Scientist: What is the target?

Colleague: A DUF1285 domain-containing protein from Shewanella, or possibly one domain of it. The site spans a helical stretch and neighbouring strands and loops.

Scientist: The target sequence is: MSKTSDNREPGRVDTALQQLRQDNGLCTEKVLFNIDNQGQWFYLNEPLPTKFARLFSSILQRIDAEYFLITPVEKLKVSVESVALIIVDYRALENGSFELVTDLDTRFNIESVSGFITEEDGVFIDLPNGLGAKLGRACYYRFVEEYLLE

The starting 72-residue minibinder, our first baseline, is: DEEELEELADEAEQSVEESVEEFDNDEDFEEIMEDAKEWVEKRRGKKDGPFGRLFSILYFFVELYEEVKRKQ

Structure prediction before any mutation:
């Protein structure tokens, strides 16, 4: 008969979070996360360990020019100074695609060299979930030598 | 807007599941998840403090990792 109770303390908190998740106002809380112009993550202005940044980057999305960490119960704004990801290595594959490695040791594939967008201030890549990436310095010079100086 | 939030949440969950599966083939990833698990266990009774949002996200990752490991 103990199963007739519908309420418990954790369930109330979970329910409140679900209601907040369904409301656009969920993302109005103070900005707790920041990614600086060198790709370093911070939580409450303290450096976030790189291993946690690697995990959190997997739930990072850009929506309407703003970045968020999104779970089933939370949508937390992230302040991004330049790009979300720094590319530290790339490898051309036999089919003409590229494997990219970020400074968080995460990996992405792009279909062709046309996915590298050359600007005056760097080489940029648009990744899934609206994430912006940029070639890191060594990677940039390698790319310029291999693809742009002909 | 309410439909957009649910869709975003579903996409985030799927993205996390895919990321966990991709990371599972990486020996360094297992070490990262064990460290995250230890961090969460040390703070299980303290999730309402200044680390509350950080704890909630890490706890979510740890729970997903454990579920993926159980399916293997």
């Amino acid at each position: 008969m103990s199963k007739t109770s519908d309420n418990r303390e954790p369930g109330r908190v979970d329910t409140a979070l679900q209601q907040l998740r369904q409301d656009n106002g969920l993302c109005t809380e103070k900005v707790l996360f920041n990614i600086d112009n060198q790709g370093q993550w911070f939580y409450l202005n303290e450096p976030l360990p790189t291993k946690f940044a690697r995990l959190f980057s997997s739930i990072l999305q850009r929506i309407d020019a703003e970045y968020f960490l999104i779970t089933p119960v939370e949508k937390l704004k992230v302040s991004v100074e330049s790009v979300a990801l720094i590319i530290v290595d790339y490898r051309a594959l036999e089919n003409g695609s590229f494997e990219l490695v970020t400074d968080l040791d995460t990996r992405f594939n792009i279909e062709s060299v046309s996915g590298f967008i050359t600007e005056e201030d760097g080489v940029f890549i648009d990744l899934p979930n609206g994430l912006g990436a940029k070639l890191g310095r060594a990677c940039y010079y390698r790319f310029v030598e291999e693809y742009l100086l002909e | 807007d309410e439909e957009e939030l649910e869709e975003l949440a579903d996409e985030a969950e799927q993205s996390v599941e895919e990321s966990v599966e991709e990371f599972d083939n990486d020996e360094d990833f297992e070490e990262i998840m064990e460290d995250a698990k230890e961090w969460v266990e040390k703070r299980r009774g303290k999730k309402d403090g200044p680390f509350g949002r950080l704890f909630s996200i890490l706890y979510f990752f740890v729970e997903l990792y454990e579920e993926v490991k159980r399916k293997q």

Colleague: All structures and outcomes here are computed, with no experiment behind them. Mutations are in the binder, and the partners we name are the target's.

Scientist: What does Glu11Met do? The glutamate only grazes target Gln61.

Colleague: Predicted affinity holds steady. The binder shifts, and methionine merely brushes Gln61 and Asn129, probably too lightly to matter.

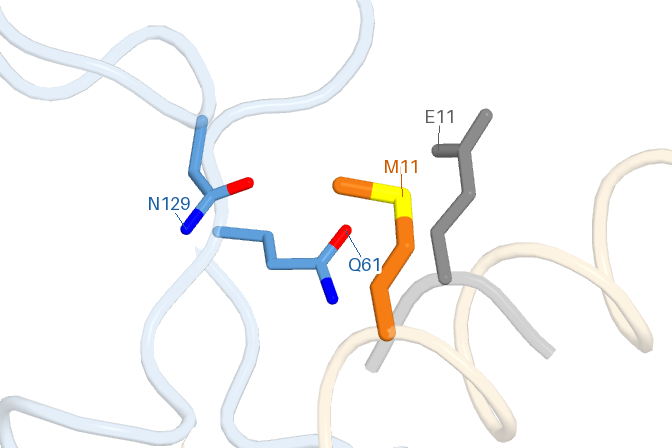
Glu11Met near Gln61 and Asn129, with the old side chain gray, the new one orange and target residues blue. These views use one predicted model apiece and draw its polar contacts as dashes; the text counts only contacts that most of the models share.

Scientist: And Ser56Gly, where serine hydrogen-bonds to target Glu74?

Colleague: Computed binding is about the same. Glycine makes no lasting contact, so that bond seems dispensable.

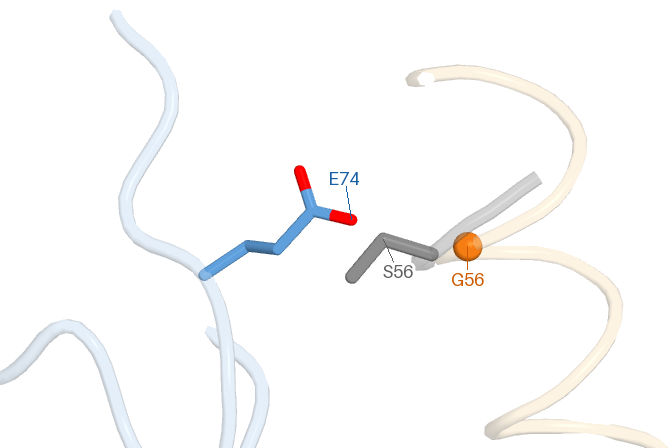
Ser56Gly beside target Glu74.

Scientist: Consider Glu11Gln/Ala12Ser/Leu58Phe/Phe60Met. Glu11 grazes Gln61, Ala12 rests on Ile70, Leu58 on Phe52 and Phe56, and Phe60 on Thr71 and Pro72.

Colleague: Predicted affinity barely moves. In a shifted pose, Ser12 hydrogen-bonds to Gln61 and the Ile70 backbone, and Phe58 keeps both aromatic partners, but Met60 hardly reaches Thr71. Gains and losses may cancel.

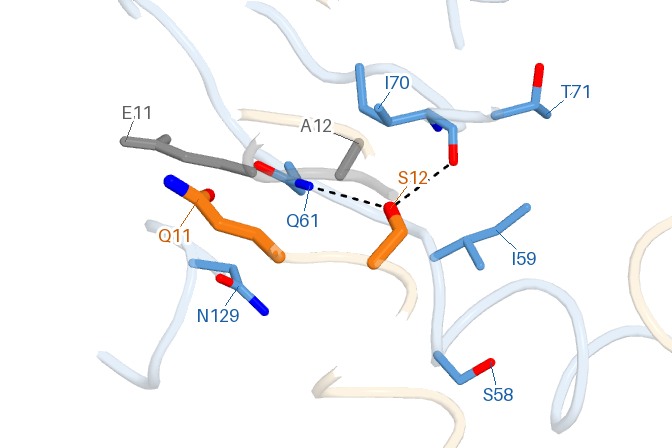
Ala12Ser and Glu11Gln near target Ile59, Gln61, Ile70 and Asn129.

Scientist: What about Asp1Ile/Glu6Ala/Asp26Tyr/Phe61His? Asp1 and Glu6 lack steady partners, Asp26 pairs with Arg54 near the like-charged Asp105, and Phe61 lies against Leu55, Phe56 and Ile59.

Colleague: Computed binding goes down, and no reliable pose emerges. Polar histidine may suit that greasy patch poorly, though losing the salt bridge could also contribute.

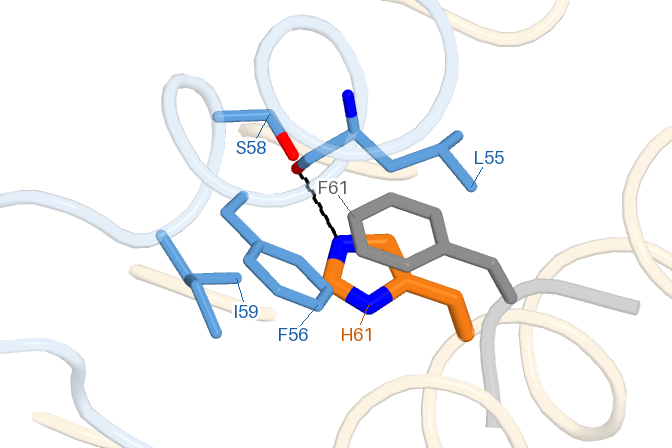
Phe61His among target Leu55, Phe56 and Ile59.

Scientist: In Ile32Arg/Met33Phe/Pro50Asn, Ile32 starts against Lys51 and Leu55, Met33 against Leu55, and Pro50 with a backbone hydrogen bond to Tyr43. What happens?

Colleague: Predicted affinity falls sharply, leaving the binder's placement uncertain. Arginine might repel Lys51, and losing proline might loosen the loop, but the effects can't be separated.

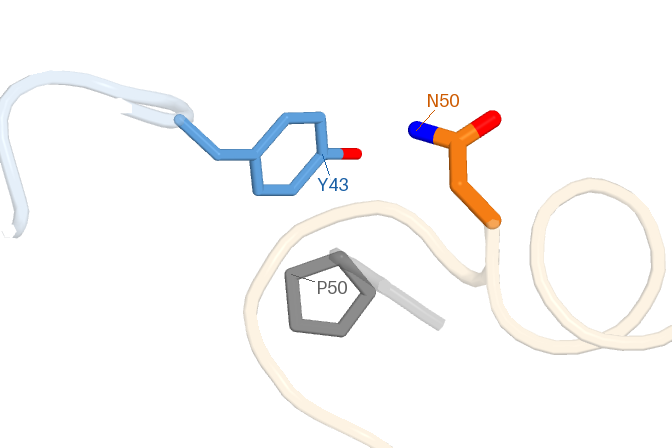
Pro50Asn beside target Tyr43, overlaid on the earlier pose.

Scientist: How does Leu5Gln/Ala12Leu/Phe23His/Arg53Lys fare? Leu5 contacts Lys75, Ala12 contacts Ile70, Phe23 contacts Arg54, and Arg53 lies on Leu32 and Leu76.

Colleague: Computed binding stays roughly level. The pose shifts, and Lys53 keeps both leucines while adding a salt bridge to Glu74. That may offset weaker packing at binder positions 5, 12 and 23.

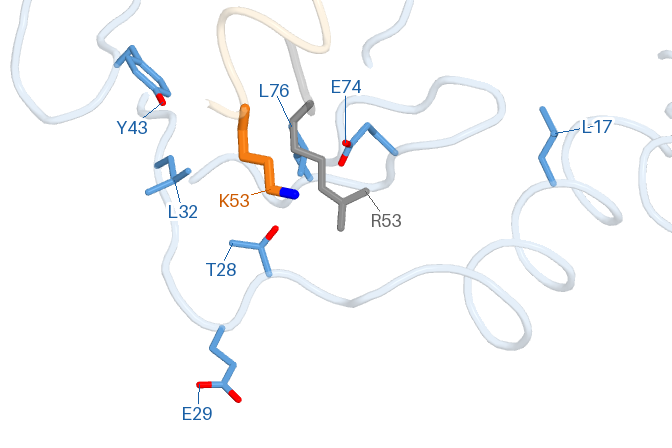
Arg53Lys near target Leu32, Glu74 and Leu76.

Scientist: And Glu2Leu/Glu13Leu/Ile32Gln/Asp35Asn? Glu2 has no steady partner, Glu13 rests on Pro72, Ile32 on Lys51 and Leu55, and Asp35 pairs with Lys51.

Colleague: This is predicted to destabilize the complex, and no pose is trustworthy. Removing both a hydrophobic contact and a complementary charge around Lys51 is a plausible cause.

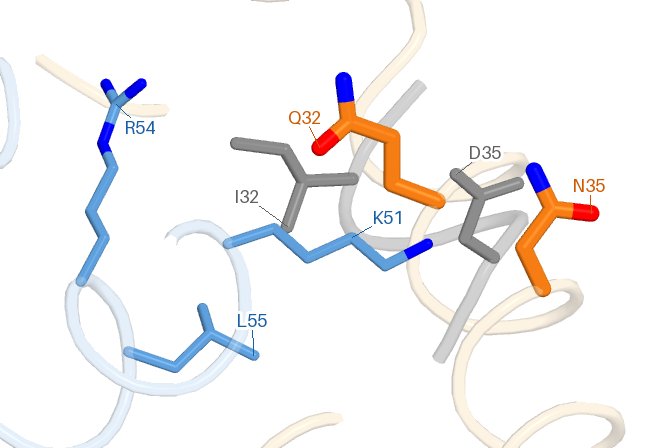
Ile32Gln and Asp35Asn by target Lys51, Arg54 and Leu55, overlaid on the earlier pose.

Scientist: Take Ala12Ser/Glu38Arg/Phe51Tyr/Ile57Leu. Ala12 meets Ile70, Glu38 has no steady partner, Phe51 skims Tyr43, and Ile57 sits among Phe33, Phe56, Leu69 and Leu76.

Colleague: Predicted affinity rises greatly, making this the baseline. The binder shifts, Ser12 bonds to Gln61 and the Ile70 backbone, and Tyr51 packs against Tyr43 and Leu44. Leu57 keeps its partners except Leu69, Arg38 stays unengaged, and binder Lys47 gains a salt bridge to Asp23. Ser12 made those bonds earlier without a net gain, so the combination may matter.

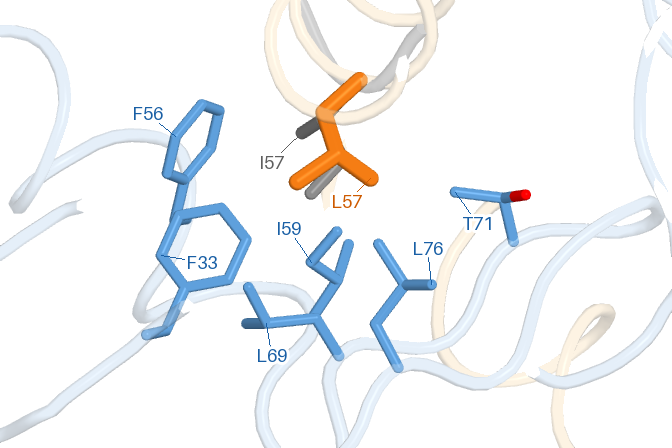
Ile57Leu among target Phe33, Phe56, Leu69 and Leu76, with the old binder overlaid on the new pose.

Scientist: What of Asp35Tyr/Leu54Val/Leu57Phe/Leu64Val? Asp35 pairs with Lys51, Leu54 contacts Tyr43, Leu48 and Phe56, Leu57 contacts Phe33, Phe56 and Leu76, and Leu64 meets Val13.

Colleague: There is little change in computed binding. Val54 and Phe57 reach more partners, and Tyr35 lies against Lys51 and Phe52. The lost salt bridge and lost hydrogen bonds from binder Pro50 and Ser56 may cancel that extra packing.

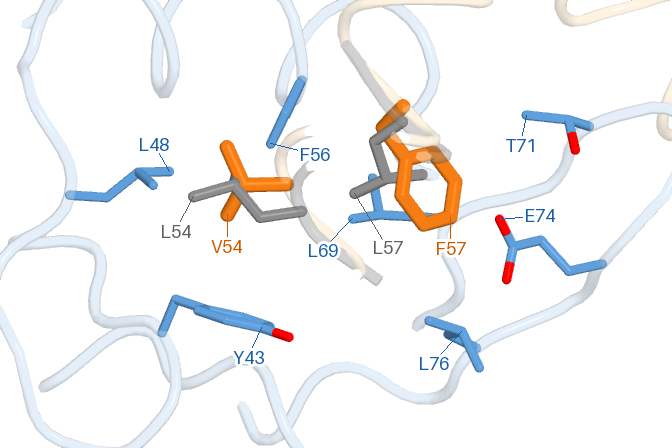
Leu57Phe and Leu54Val near target Tyr43, Leu48, Phe56 and Leu76.

Scientist: Does Asn25Glu matter? That loop residue has no steady target contact.

Colleague: Predicted affinity falls. Glutamate finds no partner either, and binder Lys47 loses its packing on Asp23. The contacts offer no clear explanation.

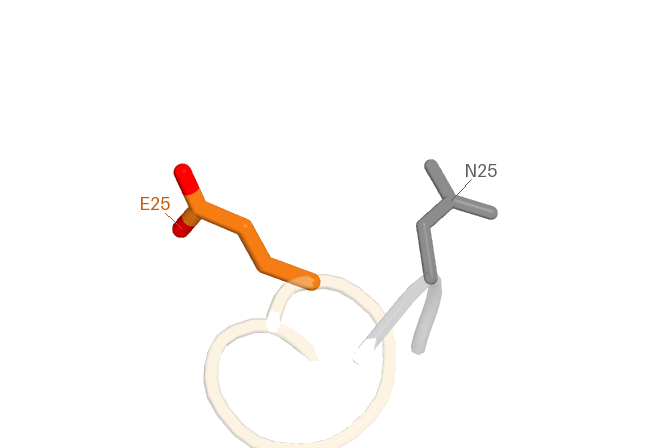
Asn25Glu, with the old binder overlaid on the new pose and no target residue close enough to draw.

Scientist: And Tyr51Gln/Leu58Met/Tyr59Arg? Tyr51 lies against Tyr43 and Leu44, Leu58 against Phe52 and Phe56, and Tyr59 against Ala16 and Leu20, with a hydrogen bond to Gln19.

Colleague: Computed binding goes down. Met58 keeps its partners, but Gln51 only skims Tyr43, Arg59 disengages, and binder Lys47 leaves Asp23. Losing both aromatic rings is the likely cost.

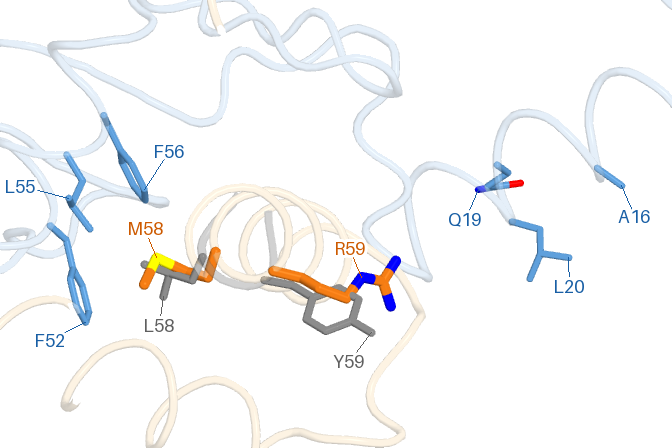
Leu58Met and Tyr59Arg near target Ala16, Gln19, Leu20, Phe52 and Phe56.

Scientist: What follows from Leu5Tyr/Arg43His/Arg53Ile? Leu5 now rests on Leu26, Arg43 has no steady partner, and Arg53 contacts Asn24, Leu32 and Leu76 while pairing with Glu74.

Colleague: The variant is predicted to stabilize the complex and becomes the baseline. Tyr5 lies along Ile70, Pro72, Glu74 and Lys75, hydrogen-bonding to the backbone from Thr71 to Glu74. Ile53 gives up the salt bridge but packs on Leu32, Tyr43 and Leu76, while His43 stays unengaged. Either the tyrosine's bonds or isoleucine's hydrophobic fit could explain the gain.

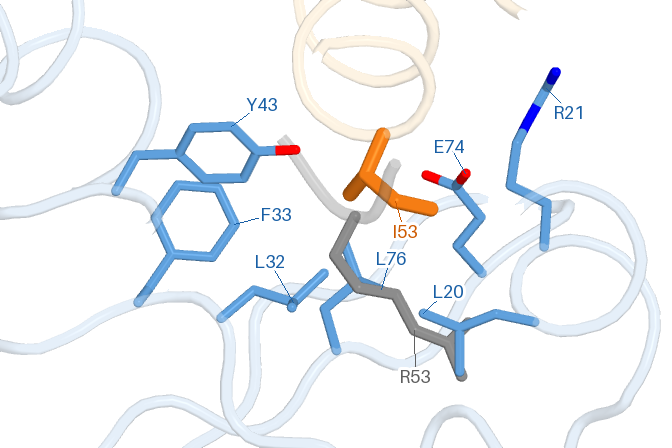
Arg53Ile near target Leu32, Tyr43, Glu74 and Leu76.

Scientist: What about Leu58Asp, where leucine sits against target Phe52 and Phe56?

Colleague: Predicted affinity falls steeply, with no dependable pose. Burying a charge against aromatic rings probably costs too much, since aspartate would shed water without gaining a partner.

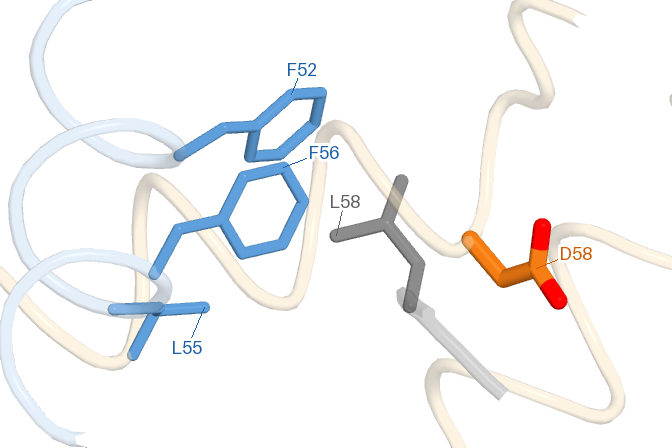
Leu58Asp by target Phe52, Leu55 and Phe56, overlaid on the earlier pose.

Scientist: And Met33Tyr? The methionine contacts target Leu55.

Colleague: Computed binding goes up, so the baseline takes this mutation. Tyrosine keeps Leu55, binder Phe60 gains Ile59, and binder Asp28 no longer sits near the like-charged Asp105. The ring may seat the helix better. Phenylalanine here accompanied a steep predicted drop, but alongside other mutations.

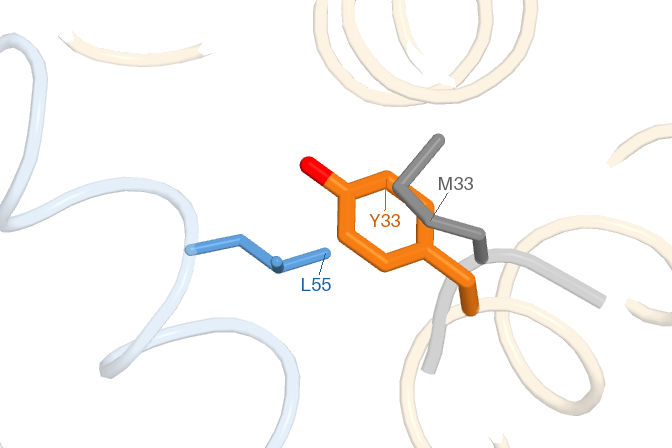
Met33Tyr against target Leu55.

Scientist: How does Phe61Leu do, given the ring's contacts with Leu55, Phe56 and Ile59?

Colleague: It is predicted to destabilize the complex. Leucine keeps those partners, but the pose shifts and binder Tyr5 loses its bonds to the Pro72 and Val73 backbone. New hydrogen bonds elsewhere apparently don't compensate. Phenylalanine's large, nonpolar ring may hold the binder in register.

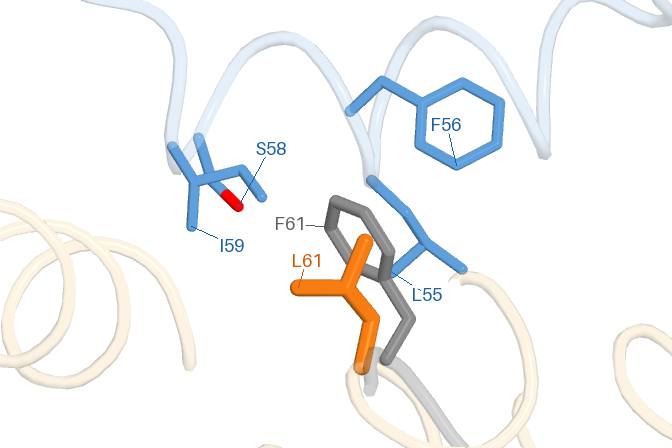
Phe61Leu among target Leu55, Phe56 and Ile59, with the old binder overlaid on the new pose.

Scientist: Consider Tyr5Phe/Glu11Met/Glu31His/Leu58Pro. Tyr5 bonds to the backbone around Pro72, Glu11 brushes Gln61 and Asn129, Glu31 pairs with Lys51, and Leu58 contacts Phe52 and Phe56.

Colleague: Computed binding goes down dramatically, and the pose becomes unreliable. Proline probably disrupts the binder's third helix, though the missing hydroxyl and charge could also hurt. Glu11Met alone made little difference earlier.

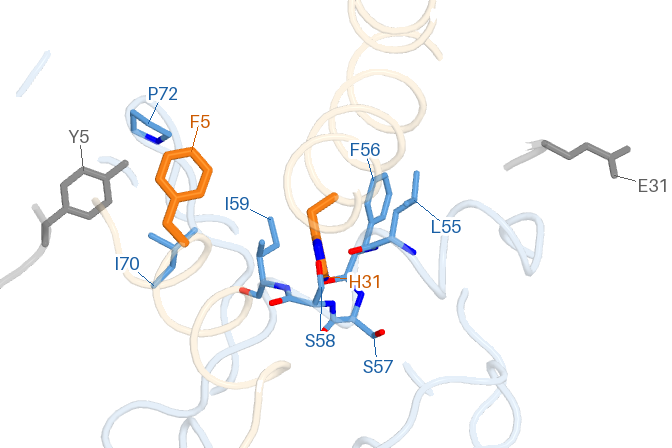
Tyr5Phe and Glu31His with target Leu55, Phe56, Ile70 and Pro72, overlaid on the earlier pose.

Scientist: And Glu66Arg, at a position with no steady target contact?

Colleague: Predicted affinity is essentially unchanged. Arginine also stays clear of the target, which probably explains why reversing the charge is tolerated.

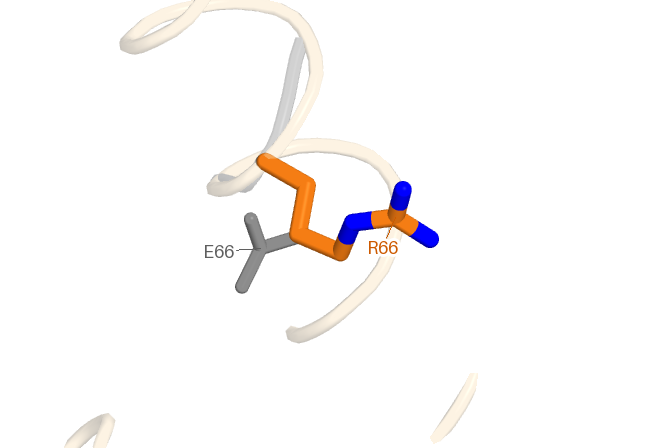
Glu66Arg, with no target residue close enough to draw.

Scientist: Which design comes out best overall?

Colleague: The baseline carrying Leu5Tyr/Ala12Ser/Met33Tyr/Glu38Arg/Arg43His/Phe51Tyr/Arg53Ile/Ile57Leu. It has a confidently modelled interface and far higher predicted affinity than the start.

Its sequence is: DEEEYEELADESEQSVEESVEEFDNDEDFEEIYEDAKRWVEKHRGKKDGPYGILFSLLYFFVELYEEVKRKQ

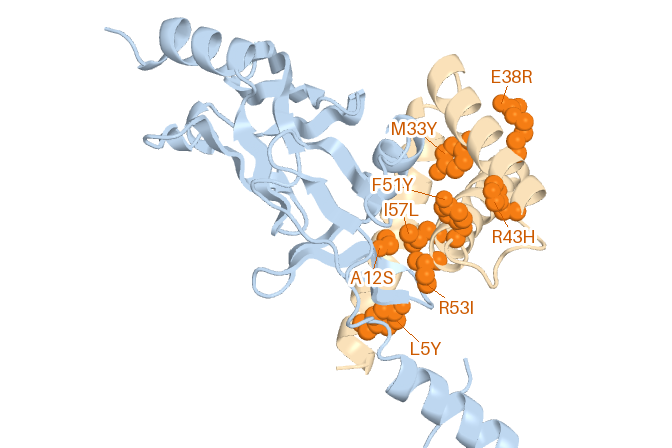
The final complex, with the target pale blue, the binder pale orange and side chains that differ from the start as orange spheres.

Scientist: So what does this target want from a binder?

Colleague: The predictions favor a hydrophobic face on the binder's third helix. Ile53, Leu54, Leu57, Leu58, Phe60 and Phe61 cover the target's nonpolar surface, including Leu32, Phe33, Phe52, Leu55, Phe56, Ile59 and Leu76. Single mutations support an uncharged residue at binder position 58, phenylalanine over leucine at 61, and tyrosine over methionine at 33.

Around that core, they favor binder Tyr5 and Ser12 bonding to the target's backbone from Ile70 to Glu74, and Tyr51 against target Tyr43, although these arrived in groups. Near target Lys51, the best design keeps hydrophobic Ile32 and acidic Glu31 and Asp35. Binder positions 11, 56 and 66 look tolerant.

The predictions argue against charge or proline in the hydrophobic face, against stripping away the binder's contacting tyrosines, and against assuming that a loop residue without contacts, such as binder Asn25, is free to change.